Engineer: The target is thiamine biosynthesis protein S from Rhodymeniophycidae: MKYNIVFVNGQAFNCYQSMCLKDLLIYLNFDTNLVAVEYNKEIINSSFFDAVILKSQDCIEVITIAGGG

The starting antibody Fv, numbered sequentially along its heavy (H:) and light (L:) chains, with target residues left unprefixed: VH: QVQLQESGPGLVAPSQSLSITCTVSGFSGTFYLDNWVRQPPGKGLEWLGMITNSGRLFYNSALKSRLSISKDNSKSQVFLKMNSLHTDDTARYYCARISGTGRAYWGQGTTLTVSS VL: DIVLTQSPASLSASVGETVTITCRASGNLNGEVAWYQQKQGKSPQLLVYSASNLADGVPSRFSGSGSGTQYSLKINSLQPEDFGSYYCQHSKDSRLTFGGGTKLEIK

Co-folded model of the target and the binder:
Amino acid sequence: MKYNIVFVNGQAFNCYQSMCLKDLLIYLNFDTNLVAVEYNKEIINSSFFDAVILKSQDCIEVITIAGGG
Amino acid sequence: QVQLQESGPGLVAPSQSLSITCTVSGFSGTFYLDNWVRQPPGKGLEWLGMITNSGRLFYNSALKSRLSISKDNSKSQVFLKMNSLHTDDTARYYCARISGTGRAYWGQGTTLTVSS
Amino acid sequence: DIVLTQSPASLSASVGETVTITCRASGNLNGEVAWYQQKQGKSPQLLVYSASNLADGVPSRFSGSGSGTQYSLKINSLQPEDFGSYYCQHSKDSRLTFGGGTKLEIK
């Protein structure tokens, strides 16, 4: 069993095999309702965070949505 | 242009199984969800389930025991299998690809009639 | 599972009128609502995604709005080609649910 290495905002993290994007974001203390995510240069709606299975070398950019409301 | 086309048997007897194939072309994204949706005559849309590009599966809980969704990425095909058909499974069956941003592309649908 | 309650179920209107269709959710959808148009005998066509984004080729007389649990589709200055059925749809937690539909008929 090997770990996947993914990059979140340029930082490397070890992830268990079959870990989903939603779980990673929660582990890193992001509020999944308050972020915009670019997964390998594609925008992913928060509705699909639990559908994205992380793979080694995935590049994830997380941007906190400015709360103006 | 993104195109989806369903191919299925048309007419099936009760208690038998349904197999429908969806063939997809022209899509350029790397994350997507391939969905099956049905519509009985004169009624609304009912989601059946989905399979992601990586093979992760989600099913309508009311139908899960009778459904199987699979795919063949080398042929750009998605498959729906439904067991133990009833006459109220008569519907038009659609496949639809949804991008990570929520854009959707639909096939024309294929009609299934379940009748003796 | 989140339930979508779409209203009205049917609506009669004249060409040139403005109509609004609503979709209420039993839980917060965080803006991830789509609207579809379906003409008789045709597949659904995406009009709006992420509550307010028009799909490619959709006329600007269509607009979507809403947040949280309440969403709307507005059609300004109805055209003859706008008559048909409309559905809201959410995909929260990778579960798709459709509203019951609204049939828009010519008066």
């Amino acid at each position: 069993m090997k770990y996947n290495i993914v990059f979140v905002n340029g930082q490397a993290f070890n992830c268990y095999q079959s870990m989903c994007l939603k779980d990673l974001l929660i582990y890193l203390n992001f509020d999944t309702n308050l972020v915009a995510v670019e997964y390998n240069k594609e925008i992913i709606n928060s509705s699909f965070f639990d559908a994205v299975i992380l793979k080694s070398q995935d590049c994830i950019e997380v941007i906190t949505i400015a709360g103006g409301g | 242009q993104v195109q989806l086309q369903e191919s299925g048997p048309g007419l099936v007897a009760p208690s038998q199984s349904l197999s429908i194939t969806c063939t997809v072309s022209g899509f350029s994204g790397t994350f997507y969800l391939d969905n099956w949706v049905r519509q009985p005559p004169g009624k609304g849309l009912e989601w059946l389930g989905m399979i992601t590009n990586s093979g992760r599966l989600f099913y309508n809980s009311a139908l899960k025991s009778r459904l199987s969704i699979s795919k063949d990425n080398s042929k750009s095909q998605v498959f729906l299998k439904m067991n133990s058909l009833h006459t109220d499974d008569t519907a038009r069956y659609y496949c639809a690809r949804i991008s990570g941003t929520g854009r959707a592309y639909w096939g024309q649908g294929t009609t299934l009639t379940v009748s003796s | 599972d989140i339930v979508l309650t779409q209203s009205p179920a049917s609506l009669s209107a004249s060409v040139g009128e403005t109509v609004t269709i609503t979709c209420r959710a039993s839980g917060n959808l965080n803006g991830e609502v789509a609207w579809y148009q379906q003409k008789q005998g045709k597949s659904p066509q995406l009009l709006v995604y992420s509550a307010s984004n028009l799909a490619d080729g959709v006329p600007s007389r269509f607009s979507g709005s809403g947040s949280g649990t309440q969403y709307s589709l507005k059609i300004n200055s109805l055209q003859p080609e706008d008559f048909g059925s409309y559905y809201c749809q959410h995909s929260k937690d990778s579960r798709l649910t459709f509203g019951g539909g609204t049939k828009l008929e010519i008066k």

Analyst: All structures and binding outcomes here are computed, not measured.

Engineer: The first round is H:G29Y + H:T52S + L:E32D. H:Gly29 grazes Glu42, H:Thr52 grazes Ala51, and L:Glu32 hydrogen-bonds to Asn45 and rests against Ser47. Is this bad news for binding?

Analyst: No, predicted binding improves, and all three changes stay. H:Tyr29 packs against Glu42, the shorter L:Asp32 shifts its hydrogen bond to Ser47, and H:Ser52 still only grazes Ala51. The added packing may help, though the credit can't be divided.

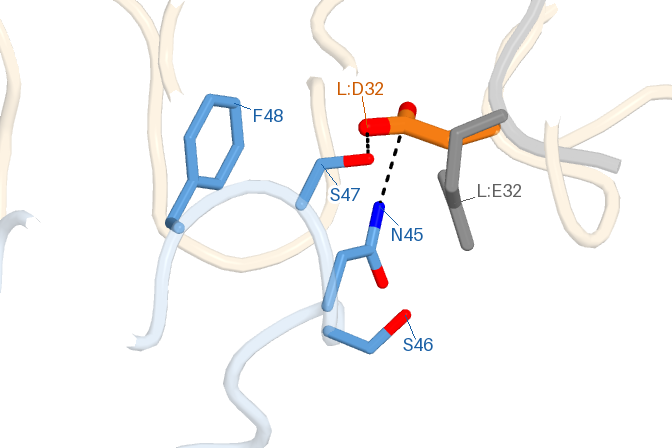
L:E32D near Asn45 and Ser47, with the old side chain gray, the new one orange and target residues blue. Here and below, any dashes link polar atoms that lie close in one sampled model; some don't hold up in repeat predictions, and the text doesn't count them.

Engineer: H:Phe58 lies against Asp50 and Ala51. L:Asp93 sits near Asp50, salt-bridges Lys22 and bonds to Ser47's backbone. How does H:F58M + L:D93Q fare against the best design so far?

Analyst: Far worse in the predictions, so it is dropped. H:Met58 makes no lasting contact, and L:Gln93 keeps only the backbone bond. Losing the Lys22 salt bridge may outweigh any relief from repulsion by Asp50.

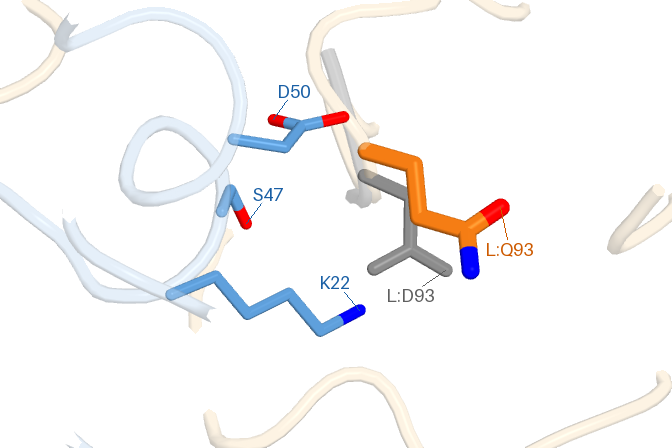
L:D93Q with Lys22, Ser47 and Asp50.

Engineer: H:Ser54 touches Ile53, while H:Thr101 touches Ile43 and bonds to Asn45 through its backbone. Does H:S54G + H:T101D make it bind better?

Analyst: Yes, predicted binding goes up, and both changes carry forward. H:Gly54 gives up its contact, but H:Asp101 keeps threonine's contacts and adds a backbone-to-backbone hydrogen bond with Ile43. The benefit may therefore come from loop positioning more than charge.

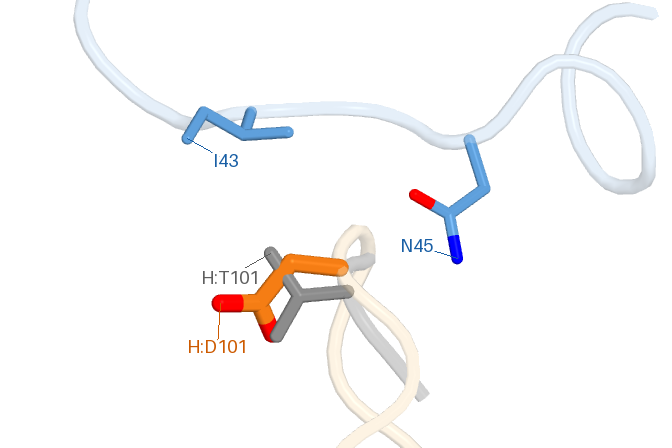
H:T101D with Ile43 and Asn45.

Engineer: H:Ser99 only brushes Phe48, and L:Lys92 only brushes Ser47. How does H:S99T + L:K92L look?

Analyst: Unremarkable, with predicted binding about the same, so neither is kept. Both replacements remain marginal to the interface, which probably explains it.

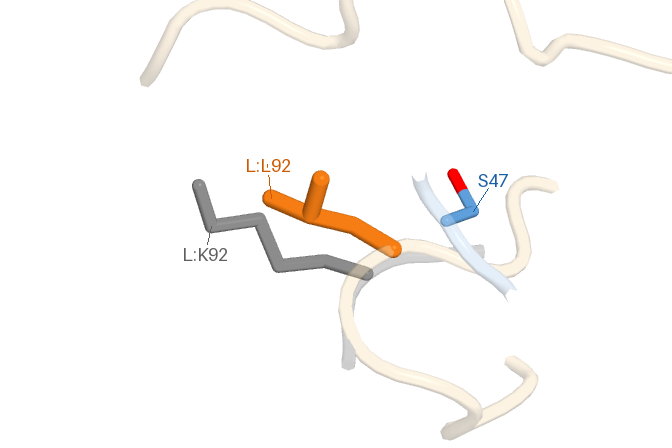
L:K92L beside Ser47.

Engineer: H:Leu33 packs against Phe48, and H:Phe58 against Asp50 and Ala51. Does H:L33F + H:F58D enhance binding?

Analyst: Yes, in the predictions, making this the best design so far. H:Phe33 meets Phe48, plausibly a better fit between two aromatic rings. H:Asp58 has no stable target contact, but H:Arg56 gains a salt bridge with Asp50 and H:Ser52 settles against Ala51, while bonds to Asn45 and Ser46 lapse. Either change could be responsible.

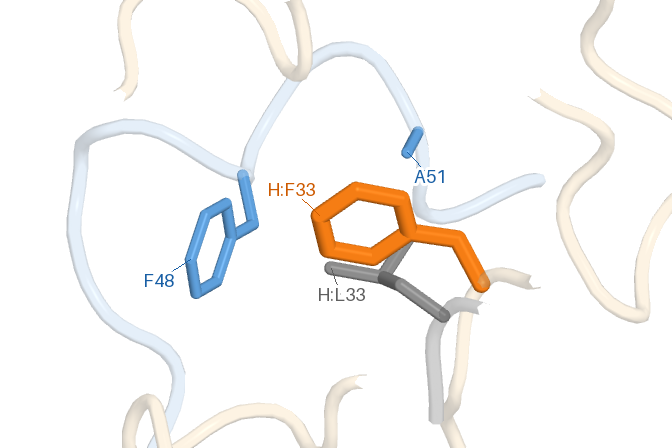
H:L33F with Phe48 and Ala51.

Engineer: H:Gly54 hardly reaches Ile53, and H:Ser99 hardly reaches Phe48. Is H:G54D + H:S99T bad news?

Analyst: Yes, predicted binding falls sharply, and we discard it. H:Asp54 gains a salt bridge with Lys55, but H:Ser52 loses its hold on Ala51, and H:Phe31 loses Tyr39. Since H:S99T looked harmless earlier, I suspect that replacing the flexible glycine disturbs the loop.

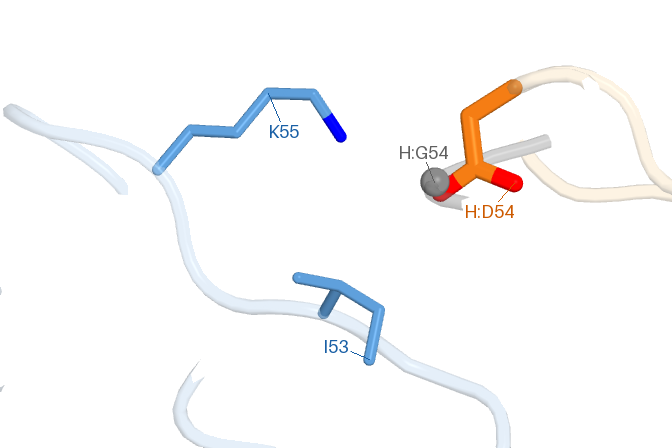
H:G54D with Ile53 and Lys55.

Engineer: H:Ser52 packs against Ala51 and hydrogen-bonds to its backbone, while H:Ser99 remains peripheral. How does H:S52M + H:S99W fare?

Analyst: Much worse, as modelled, so it isn't kept. H:Met52 touches Ala51 but has no hydroxyl for that bond, and H:Arg56 loses its salt bridge. H:Trp99 still only skims Phe48. The extra bulk seems to displace useful contacts.

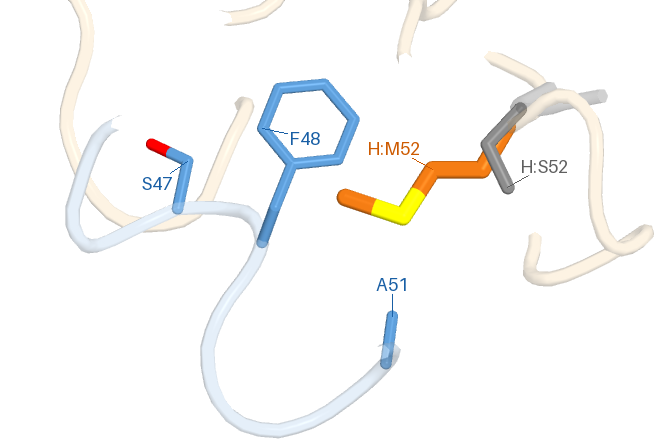
H:S52M near Ser47, Phe48 and Ala51, with the old binder laid onto the new pose.

Engineer: H:Phe31 nestles among Tyr39, Ile44, Phe48, Ala51 and Val52. H:Phe33 and L:Ser91 both touch Phe48, and the serine has a backbone bond with Ser47. Does H:F31Y + H:F33Y + L:S91M bind better?

Analyst: No, it is predicted to bind far worse and is dropped. No reliable pose emerges, so the new contacts are unknown. Two added hydroxyls and a longer side chain may overcrowd this largely hydrophobic patch.

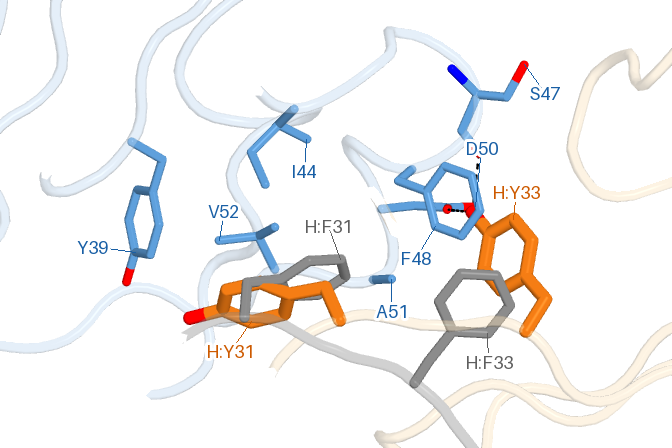
H:F31Y + H:F33Y with Tyr39, Ile44, Phe48, Ala51 and Val52.

Engineer: H:Ser28 grazes Glu42, and H:Phe33 leans on Phe48. How does H:S28A + H:F33P look?

Analyst: Very poor: predicted binding deteriorates, the placement is uncertain, and neither change stays. Proline removes the aromatic ring and constrains the backbone, making it the likelier cause.

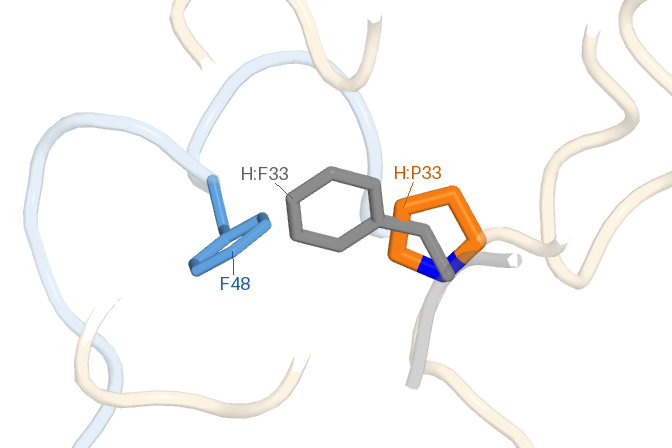
H:F33P beside Phe48.

Engineer: Again, H:Phe31 fills the hydrophobic patch and H:Phe33 meets Phe48. Does H:F31M + H:F33W enhance binding?

Analyst: No, it greatly reduces predicted binding and is set aside. H:Met31 keeps most contacts but misses Ala51, and H:Trp33 still touches Phe48. Nearby, H:Ser52 stops packing against Ala51, and H:Arg56 against Ile53. Shape probably matters here as well as hydrophobicity.

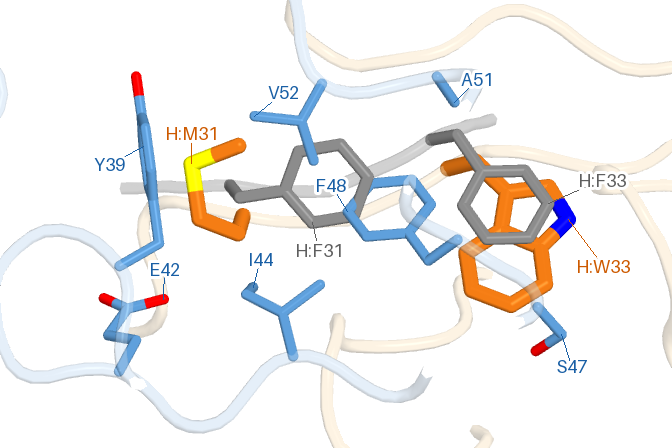
H:F31M + H:F33W with Tyr39, Ile44, Phe48, Ala51 and Val52.

Engineer: H:Ser52 bonds to Ala51's backbone. H:Arg56 salt-bridges Asp50, bonds to its backbone and lies along Ala51 and Ile53. Is H:S52A + H:R56Q bad news?

Analyst: Yes, predicted binding weakens, so both revert. H:Ala52 scarcely reaches Ala51, and H:Gln56 retains the Ala51 and Ile53 packing but loses Asp50. Packing alone apparently can't replace those polar bonds.

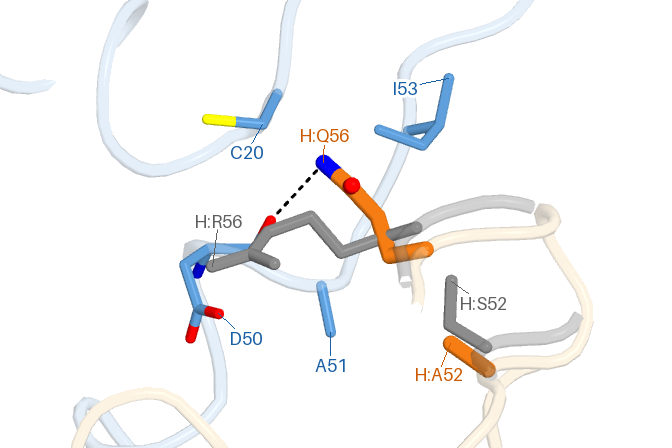
H:S52A + H:R56Q with Asp50, Ala51 and Ile53.

Engineer: H:Phe33 contacts Phe48, H:Ser99 brushes it, and H:Gly100 pairs its backbone with Asn45's. How does H:F33W + H:S99F + H:G100R fare?

Analyst: Far worse in the modelling, with no dependable pose, so we leave it. Three enlargements may be more than this surface can accommodate, especially where glycine brings the backbones close.

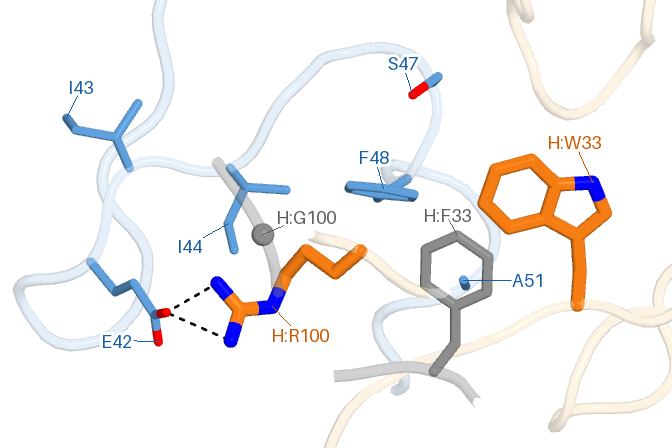
H:F33W and H:G100R near Glu42, Ile43, Ile44 and Phe48.

Engineer: H:Met50 just skims Ala51, and H:Phe33 sits against Phe48. Does H:F33Y + H:M50V bind better?

Analyst: No, computed binding is much worse, and neither stays. H:Tyr33 still meets Phe48, H:Val50 makes no steady contact, and hydrogen bonds from H:Phe31 to Glu42 and H:Ser52 to Ala51 disappear. Either the extra hydroxyl or the shorter side chain could shift the neighboring loops.

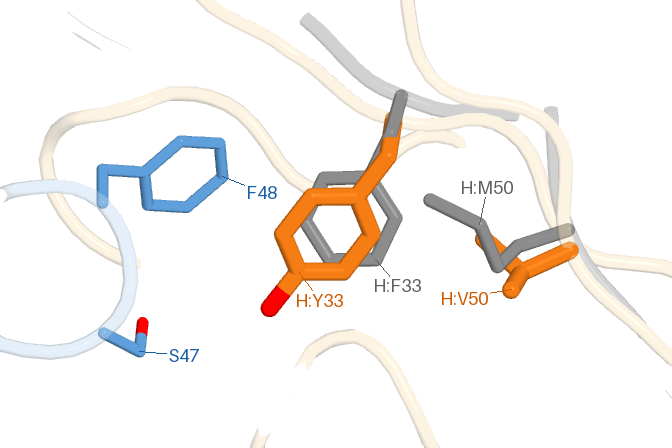
H:F33Y + H:M50V near Ser47 and Phe48, with the old binder laid onto the new pose.

Engineer: H:Tyr29 packs against Glu42, H:Thr30 hydrogen-bonds to it, and L:Asp93 holds Lys22 and Ser47. How does H:Y29H + H:T30L + L:D93Y look?

Analyst: Very poor in prediction, with no trustworthy pose, so it is dropped. Leucine lacks threonine's hydroxyl and tyrosine lacks aspartate's charge, so two separate anchors may weaken at once.

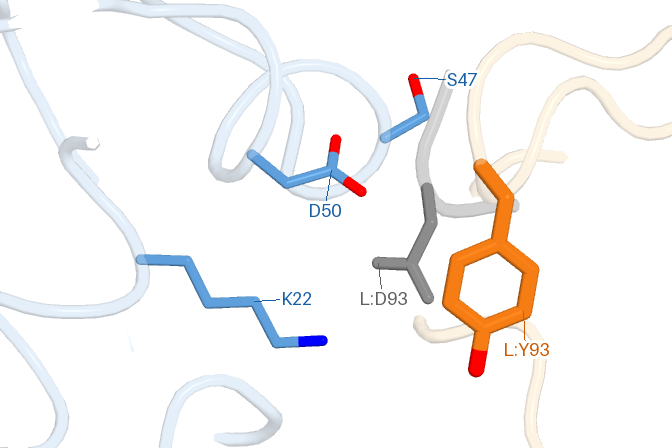
L:D93Y with Lys22, Ser47 and Asp50.

Engineer: H:Ser52 has its bond to Ala51, and L:Asn30 hardly touches Asn33. Does H:S52P + L:N30D enhance binding?

Analyst: No, modelled binding drops steeply, and both revert. H:Pro52 packs against Ala51 without the hydrogen bond, H:Arg56 loses packing against Asp50 and Ala51, and L:Asp30 stays peripheral. That again suggests this loop depends on the serine.

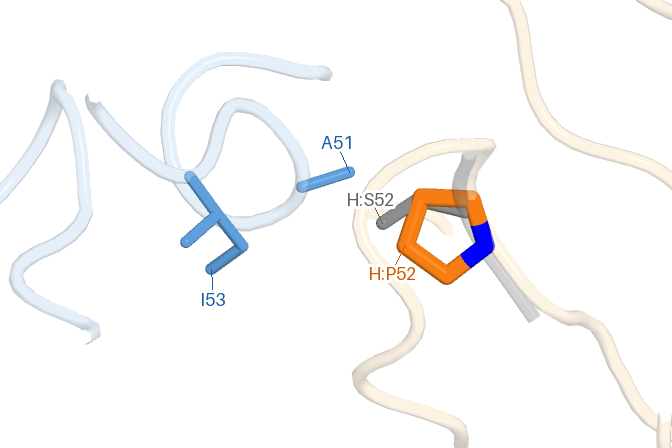
H:S52P with Ala51 and Ile53.

Engineer: H:Arg56 grips Asp50, and L:Asp32 now hydrogen-bonds to both Asn45 and Ser47. Is H:R56N + L:D32Q bad news?

Analyst: Yes, predicted binding is far weaker and the pose is uncertain, so it isn't kept. Asparagine lacks arginine's reach and charge, while glutamine may suit those hydrogen bonds less well than aspartate.

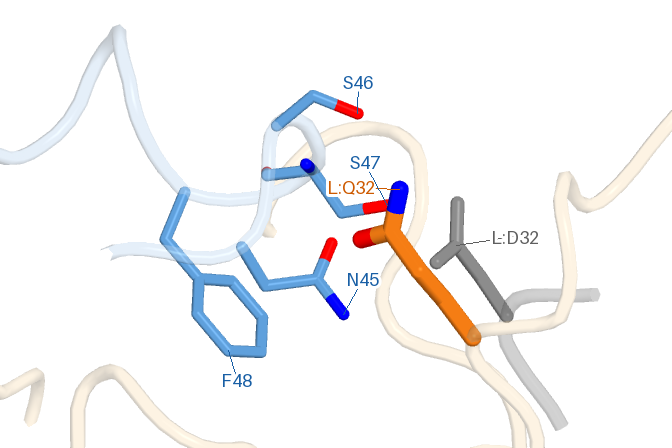
L:D32Q near Asn45 and Ser47, with the variant laid onto the earlier design's pose.

Engineer: L:Asp32 bonds to Asn45 and Ser47, and L:Asp93 salt-bridges Lys22. How does L:D32M + L:D93H fare?

Analyst: Far worse by prediction, so neither is adopted. L:Met32 touches both partners without hydrogen-bonding, and L:His93 trades the salt bridge for a hydrogen bond to Lys22. Both sites seem to prefer a carboxylate.

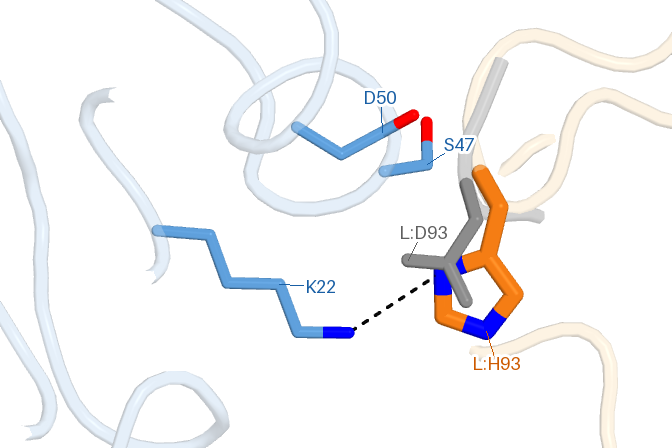
L:D93H with Lys22, Ser47 and Asp50.

Engineer: Which design is best overall?

Analyst: The one from round five, carrying H:G29Y + H:L33F + H:T52S + H:S54G + H:F58D + H:T101D + L:E32D. It has a confidently modelled interface and is predicted to bind far better than the start.

Its sequence: VH: QVQLQESGPGLVAPSQSLSITCTVSGFSYTFYFDNWVRQPPGKGLEWLGMISNGGRLDYNSALKSRLSISKDNSKSQVFLKMNSLHTDDTARYYCARISGDGRAYWGQGTTLTVSS VL: DIVLTQSPASLSASVGETVTITCRASGNLNGDVAWYQQKQGKSPQLLVYSASNLADGVPSRFSGSGSGTQYSLKINSLQPEDFGSYYCQHSKDSRLTFGGGTKLEIK

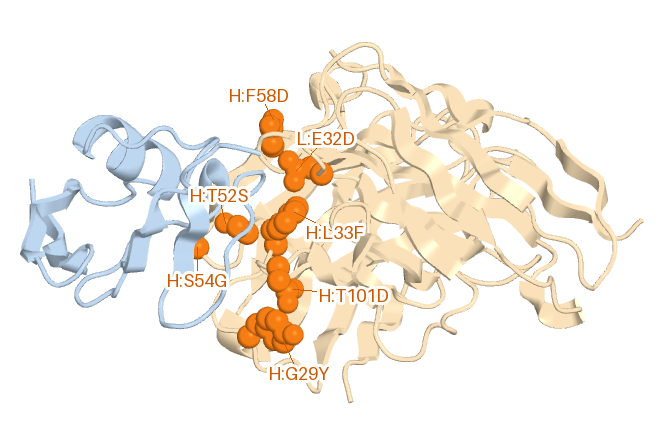
The whole final complex, target pale blue and binder pale orange, with side chains that differ from the start as orange spheres.

Engineer: What does this target want from a binder?

Analyst: The predictions favor a hydrophobic center around Phe48, met by H:Phe31, H:Phe33 and H:Ile98, with H:Phe31 also covering Tyr39, Ile44, Ala51 and Val52.

Around it, they favor well-placed polar partners: H:Thr30, beside H:Tyr29, for Glu42; a small hydroxyl at H:Ser52 for Ala51's backbone; a long positive side chain at H:Arg56 for Asp50; and short acids at L:Asp32 for Asn45 and Ser47 and at L:Asp93 for Lys22. H:Gly100, H:Asp101 and L:Ser94 supply backbone bonds to Asn45, Ile43 and Ser47, respectively.

They disfavor replacing either central phenylalanine, putting proline at H:33 or H:52, adding bulk at H:52, H:54 or H:100, and removing those charges. Every round combines changes, so each single-position preference remains an inference.